# Designing an antibody against a tetratricopeptide repeat protein

The target is a tetratricopeptide repeat protein from Planktothricoides. The site spans several helices and adjoining loops, including the C-terminal tail of the sequence shown.

Target sequence: METFFWRGLIHYQNKNYPQAIEDFTQIIKQDANKGEAYYFRGSAYKKVGKPKLGNQDIKKAAELFPVENI

Starting antibody Fv: VH: QVQLVQSGAEVKETGESLNISCKVSGNNSYFRWVSWVRQMPGNGLEWMGRIFPSYSLTNYRPSFQGHVTISADKSTSTAYLQWRSLKASDTAMYYCARETMVDDGDDVVDIPAAIWGQGTMVTVSS VL: EIVMTQSPLTLPVTPGAPASISCRSSQSLLDSDGINLFDWYLQKPGQSPQLLIYLASNRASGVPDRFSGSGSGTDFTLKISRVEAEDVGVYYCMQSLDDVDFGQGTRLEIK

Predicted structure:
């Protein structure tokens, strides 16, 4: 669990978005309450041209990061 | 209201270490990307890098990689910018800035520098 | 790294006159949703930068309606319909599609 998340973060950091998506998907299957995994997977989906999946994930993560007036 | 409060101005000598801080104030338990931005005297803004405090995930502009360390303490909602050995060329104003998210109904988009700290002036003399 | 090029670098303006600042990026700033990951900031003298326009065209809270942003892809424009003394400062464009890059700044001056 922790290993997949950290590997996913390293892939994300290195802009290896498809690999990051795979790792974050494994974390989500094992812990559906891992909000940061949805945020990072959603962001990675947008980078690989899958914005509908990206927005779905980021909206799920937004329970942790409520939108703010700016 | 979210506020970013930075540590006070620093006057240092070449070769000294330094750690400056950026605390996210207010009743807010949320963690978001915090960026550090340098402004050398008379110059524009330079993004140095960012941190996601929950996991201390960092992303550096390559020219700053290895020259500074960005870190965070998630228990205090504080980000840090650190030098092991200051140079005179490190004389600058340093800002932290925090992201927010905006939702327009169908899309949620990050705004990476929506809220700014007041700045920390660092003066390094030889 | 995405190069952000502003013009002009210095903009003297008579009070009440319009002002226009251009910013061009070395590559398109459209994300996969077709949203421009592009913002404008104002740094008034002695102050921190403040968000002025986000996602190319949206005014941040408290920003007067004389400020407007437009453009898409690689070419972006900030307009001030009637410059006031309080608008003096340095205007920066910023991209956030791939890391973060700022333009070099446009210093607006009252003449």

All structures and binding changes here come from computational prediction, not measurement. Numbering is sequential along each chain. Antibody residues are marked heavy or light; all others belong to the target. Each mutant is made from, and compared with, the working design, the best so far.

## The heavy loops and light CDR1

Mutant 1 swaps heavy phenylalanine 31 to tyrosine, heavy leucine 57 to phenylalanine and heavy threonine 100 to alanine. Beforehand, the phenylalanine grazes Phe65, the leucine lies against Leu9, Gln13 and Phe40, and the threonine touches Ile70 and hydrogen-bonds to Glu68. True or false: this mutant binds less well than the starting design.

Result: False; it is predicted to bind better and becomes the working design. Heavy Tyr31 rests on Glu36 and Phe65, heavy Phe57 adds Tyr12, and heavy Ala100 keeps Ile70 but loses the hydrogen bond. Broader aromatic packing may explain the gain, though this mutant cannot separate the swaps.

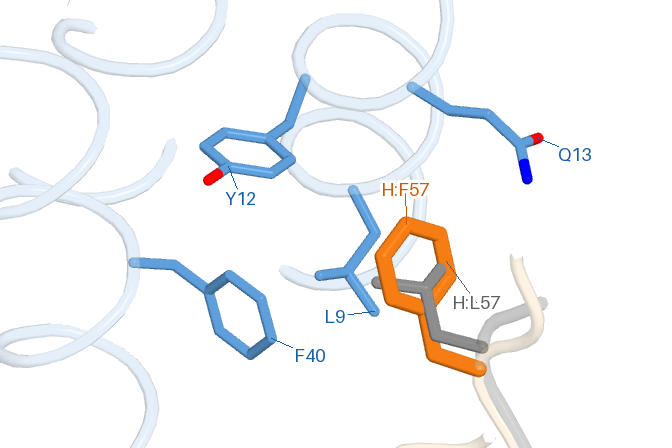
Heavy leucine 57 to phenylalanine beside Leu9, Tyr12, Gln13 and Phe40, with the old side chain gray, the new one orange and target residues blue. The close-ups each come from a single predicted structure, whose polar contacts are dashed; the description keeps to bonds found in a majority of the models.

Mutant 2 swaps heavy aspartate 107 to leucine and light aspartate 33 to asparagine. Both aspartates hydrogen-bond to target Asn55, and the light one touches Pro51. Do these swaps reduce affinity?

Result: No, predicted affinity increases, and both are kept. Heavy Leu107 packs against Asn55, light Asn33 retains its hydrogen bond, and heavy Glu99 gains one to Tyr39. Removing neighboring negative charges may ease repulsion between the loops.

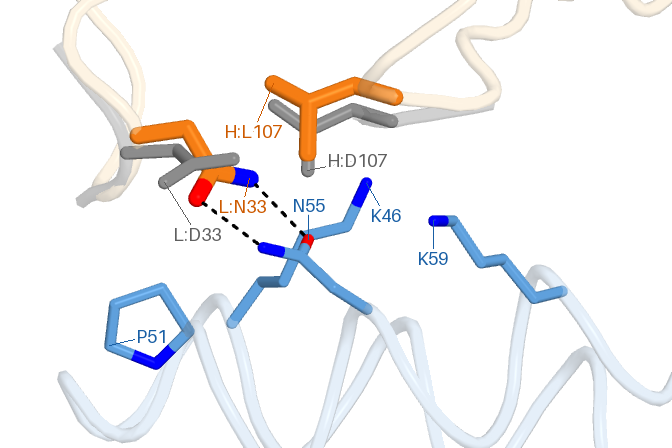
Light aspartate 33 to asparagine and heavy aspartate 107 to leucine, with Lys46, Pro51, Asn55 and Lys59.

## Heavy CDR2 against the helices

Mutant 3 swaps heavy serine 54 to arginine. The serine hydrogen-bonds to Glu36. Does this leave binding unchanged?

Result: No, predicted binding falls sharply, so serine stays. Despite its complementary charge, arginine hardly meets Glu36, and heavy Glu99 loses its bond to Tyr39. The side chain is probably too long for so close a partner.

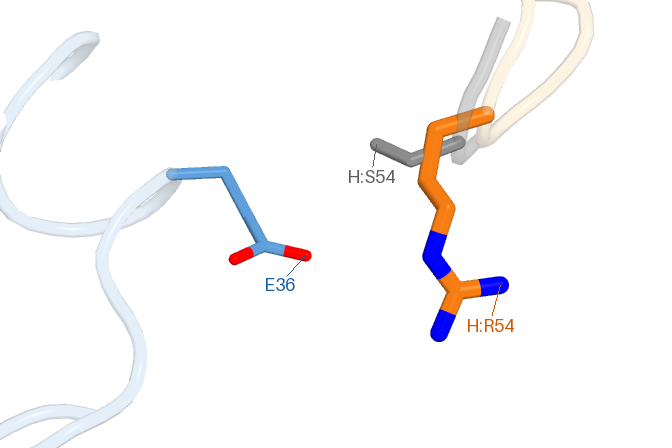
Heavy serine 54 to arginine, with Glu36.

Mutant 4 swaps heavy phenylalanine 57 to leucine. The ring contacts Leu9, Tyr12, Gln13 and Phe40. Is this reversal an upgrade?

Result: No, it is a large predicted downgrade, and phenylalanine stays. Leucine misses Tyr12, while heavy Ser54 and heavy Glu99 lose their hydrogen bonds to the target. This isolates one swap from mutant 1 and suggests that the ring helps seat the loop.

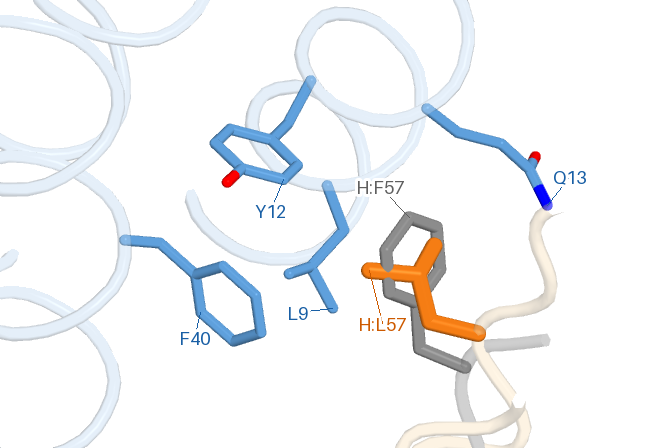
Heavy phenylalanine 57 to leucine, with Leu9, Tyr12, Gln13 and Phe40.

## The target's tail and last helix

Mutant 5 swaps light tyrosine 54 to lysine and light alanine 60 to asparagine. The framework tyrosine leans on Ile70, which the CDR2 alanine only brushes. What is the impact on binding strength?

Result: Computed strength is essentially unaffected, and neither swap is kept. Lysine touches Ile70 and hydrogen-bonds to its backbone, while asparagine remains peripheral. Losses elsewhere, including heavy Ile111 against Ile70, may offset the new bond.

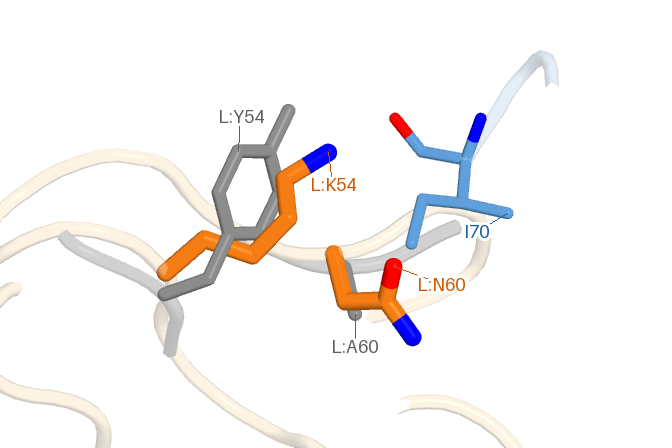
Light tyrosine 54 to lysine and light alanine 60 to asparagine, with Ile70.

Mutant 6 swaps heavy valine 108 to tyrosine in CDR3. The valine sits against Ile58 and Ala62. Does this strengthen the antibody's hold?

Result: No, modelled binding stays roughly where it was, and valine remains. Tyrosine keeps Ala62 and trades Ile58 for Lys59 and Val67, while heavy Met101 picks up Ile58. The loop seems to accommodate the bulk by redistributing contacts.

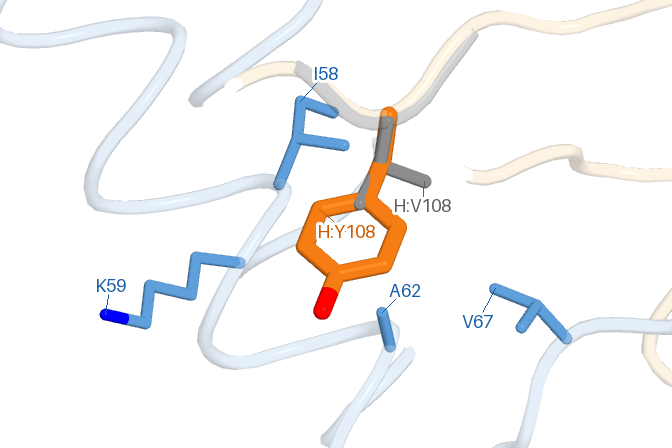
Heavy valine 108 to tyrosine, with Ile58, Lys59, Ala62 and Val67.

## The CDR2 loops

Mutant 7 swaps heavy serine 54 to valine and light serine 61 to arginine. The heavy serine hydrogen-bonds to Glu36; the light one skims Ile70. True or false: this mutant binds less well than the working design.

Result: True, it is predicted to bind far less well and is dropped. Light Arg61 makes a backbone hydrogen bond with Ile70, but heavy Val54 has no lasting target contact. The missing hydroxyl at heavy position 54 is a plausible cause, although neither swap is tested alone.

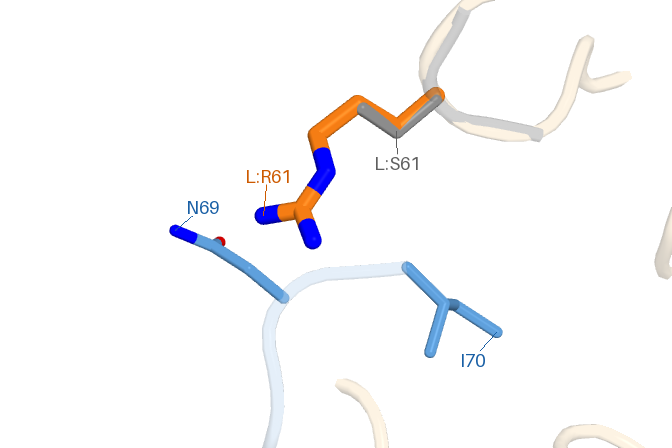
Light serine 61 to arginine, with Asn69 and Ile70.

Mutant 8 swaps heavy tyrosine 55 to leucine. The tyrosine touches Phe5, Trp6, Leu9, Lys34 and Glu36, hydrogen-bonding to Lys34. Does this reduce affinity?

Result: No, predicted affinity rises, and the swap joins the working design. Leucine gives up Trp6 and Lys34 but reaches Phe40. A compact nonpolar side chain apparently fits better among Phe5, Leu9 and Phe40.

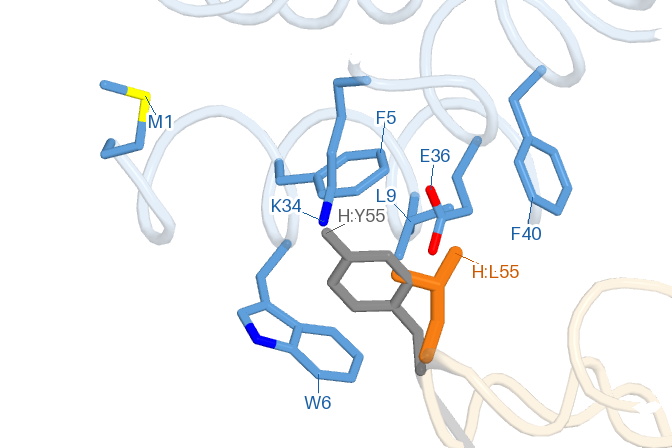
Heavy tyrosine 55 to leucine, with Phe5, Trp6, Leu9, Lys34, Glu36 and Phe40.

## Heavy CDR3 and CDR2

Mutant 9 swaps heavy valine 108 to isoleucine. The valine now meets Ile58, Ala62 and Val67. Does this leave binding unchanged?

Result: Yes, predicted binding is about the same, so valine stays. Isoleucine preserves those contacts and adds Lys59, suggesting that valine already supplies the useful packing.

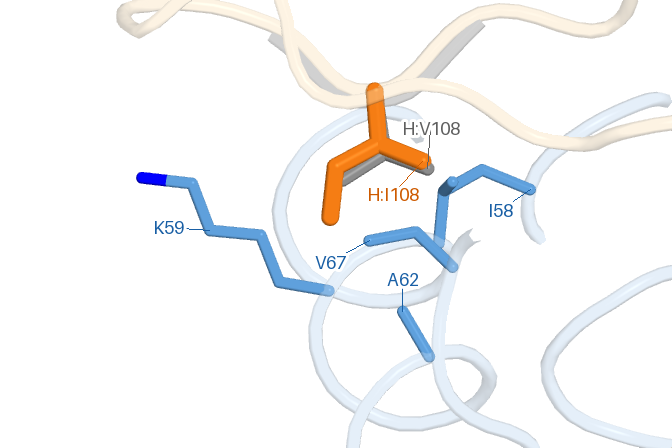
Heavy valine 108 to isoleucine, with Ile58, Lys59, Ala62 and Val67.

Mutant 10 swaps heavy aspartate 110 to methionine. The aspartate lies against Tyr39 and hydrogen-bonds to it. Is this an upgrade?

Result: No, it is more of a predicted sidegrade and is not kept. Methionine contacts Tyr39 and Ile58, so nonpolar packing may compensate for the lost bond.

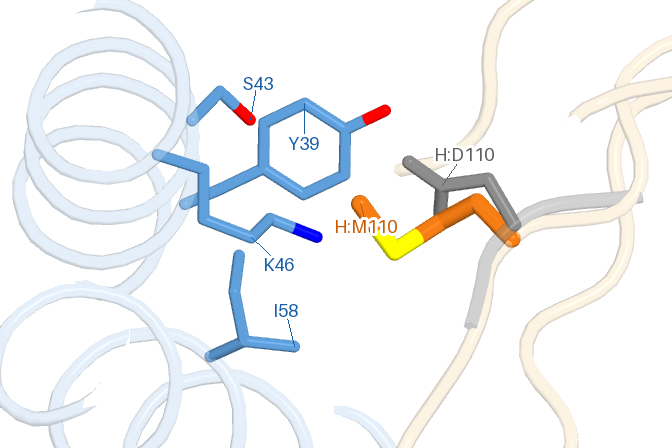
Heavy aspartate 110 to methionine, with Tyr39, Ser43, Lys46 and Ile58.

Mutant 11 swaps heavy serine 54 to lysine. The serine still hydrogen-bonds to Glu36. How does binding strength respond?

Result: Computed strength decreases, and serine stays. Lysine forms a salt bridge with Glu36, but heavy Glu99 loses its bond to Tyr39. Fitting a long side chain here probably costs more than the charge pairing returns.

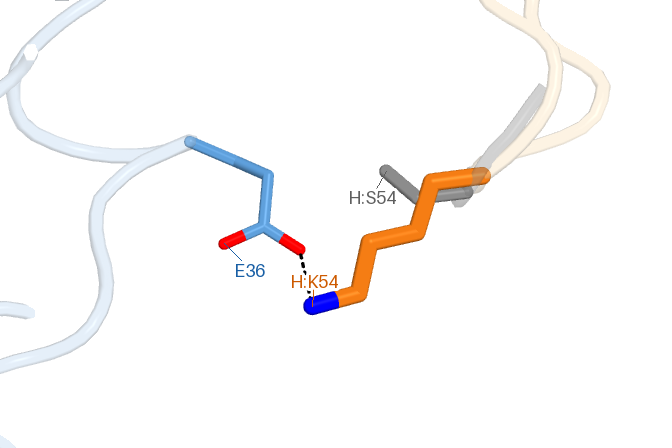
Heavy serine 54 to lysine, with Glu36.

Mutant 12 swaps heavy alanine 113 to leucine. The alanine makes no consistent target contact. Does this tighten the hold?

Result: No, predicted binding hardly moves, and alanine remains. Leucine also fails to engage the target, which likely explains the indifference.

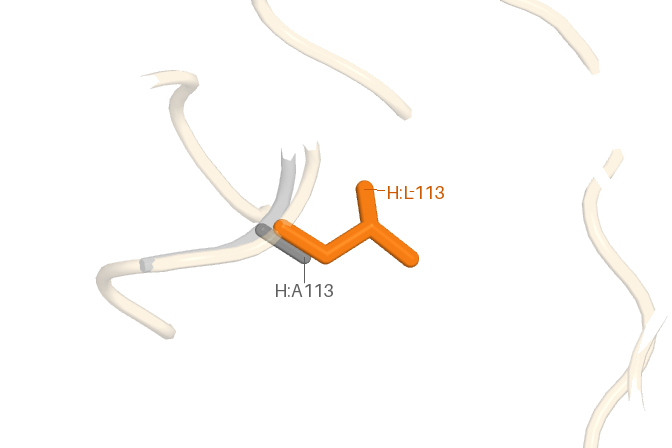
Heavy alanine 113 to leucine, with no target residue near enough to draw.

Mutant 13 swaps heavy leucine 55 to asparagine. The leucine nestles against Phe5, Leu9, Glu36 and Phe40. True or false: the antibody no longer binds as well as the working design.

Result: True, it is expected to bind less well, so leucine stays. Asparagine keeps only Phe5 and Leu9. The side chains are similar in size, so the loss probably reflects a polar amide facing a hydrophobic patch.

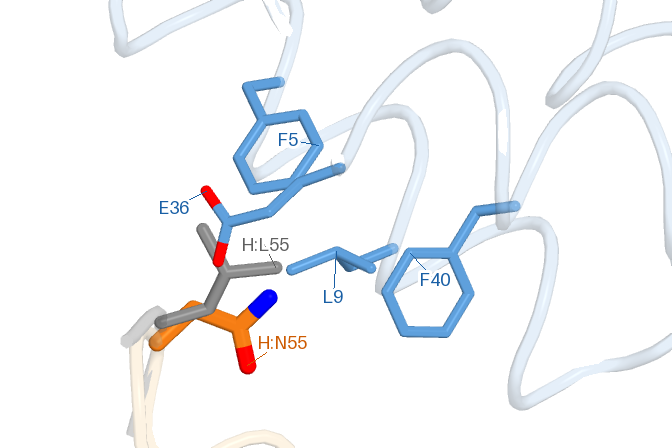
Heavy leucine 55 to asparagine, with Phe5, Leu9, Glu36 and Phe40.

## The CDR1 loops and heavy CDR2

Mutant 14 swaps heavy asparagine 28 to tyrosine, heavy arginine 32 to lysine and light serine 32 to alanine. The asparagine touches Phe65 and hydrogen-bonds to the Pro66 backbone. The arginine bonds to both residues' backbones and forms a salt bridge with Glu68. The serine bonds to the Lys46 backbone and touches Pro51. Do these swaps reduce affinity?

Result: No, predicted affinity seems steady, and none is kept. Tyrosine covers Phe65 and Pro66, lysine retains only the Pro66 bond, and alanine rests on Lys46 and Pro51. New packing may balance the lost polar contacts.

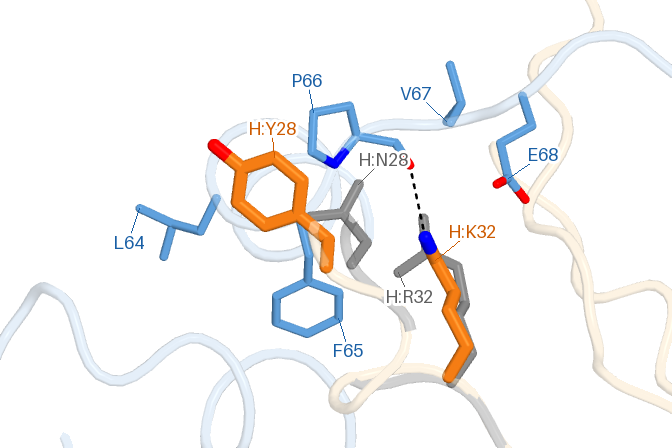
Heavy arginine 32 to lysine and heavy asparagine 28 to tyrosine, with Leu64 through Glu68.

Mutant 15 swaps heavy phenylalanine 57 to serine. The ring spans Leu9, Tyr12, Gln13 and Phe40. Is binding left unchanged?

Result: No, modelled binding goes down, and phenylalanine stays. Serine merely grazes Leu9, presumably leaving the patch uncovered. The contacts at this position do not explain why leucine costs more in an earlier working design.

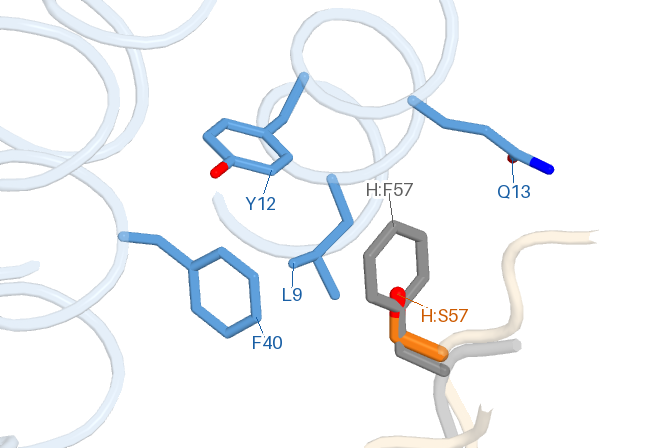
Heavy phenylalanine 57 to serine, with Leu9, Tyr12, Gln13 and Phe40.

## The whole interface

The best design is mutant 8, predicted to bind far better than the start, with a confidently modelled interface. It carries heavy Tyr31, heavy Leu55, heavy Phe57, heavy Ala100, heavy Leu107 and light Asn33.

Final sequence: VH: QVQLVQSGAEVKETGESLNISCKVSGNNSYYRWVSWVRQMPGNGLEWMGRIFPSLSFTNYRPSFQGHVTISADKSTSTAYLQWRSLKASDTAMYYCAREAMVDDGDLVVDIPAAIWGQGTMVTVSS VL: EIVMTQSPLTLPVTPGAPASISCRSSQSLLDSNGINLFDWYLQKPGQSPQLLIYLASNRASGVPDRFSGSGSGTDFTLKISRVEAEDVGVYYCMQSLDDVDFGQGTRLEIK

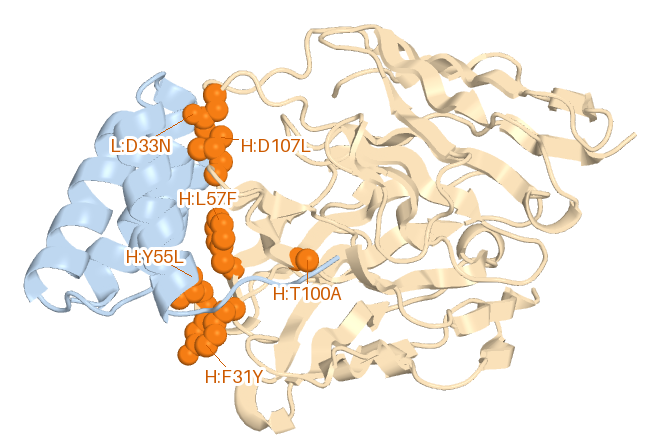
The final complex, with the target pale blue, the antibody pale orange and side chains that differ from the start as orange spheres.

The predictions favor a closely fitted heavy CDR2: a small hydrogen-bonding serine at heavy 54 for Glu36, a compact nonpolar leucine at heavy 55 for Phe5, Leu9 and Phe40, and an aromatic ring at heavy 57 that reaches Tyr12. They also favor uncharged residues at heavy 107 and light 33 around target Asn55, at least as a pair.

Heavy 108 and heavy 110 tolerate the alternatives tried, and swaps near the tail in mutants 5 and 14 bring no predicted gain. The predictions argue against long, positively charged side chains at heavy 54, a polar amide at heavy 55, and losing the ring at heavy 57.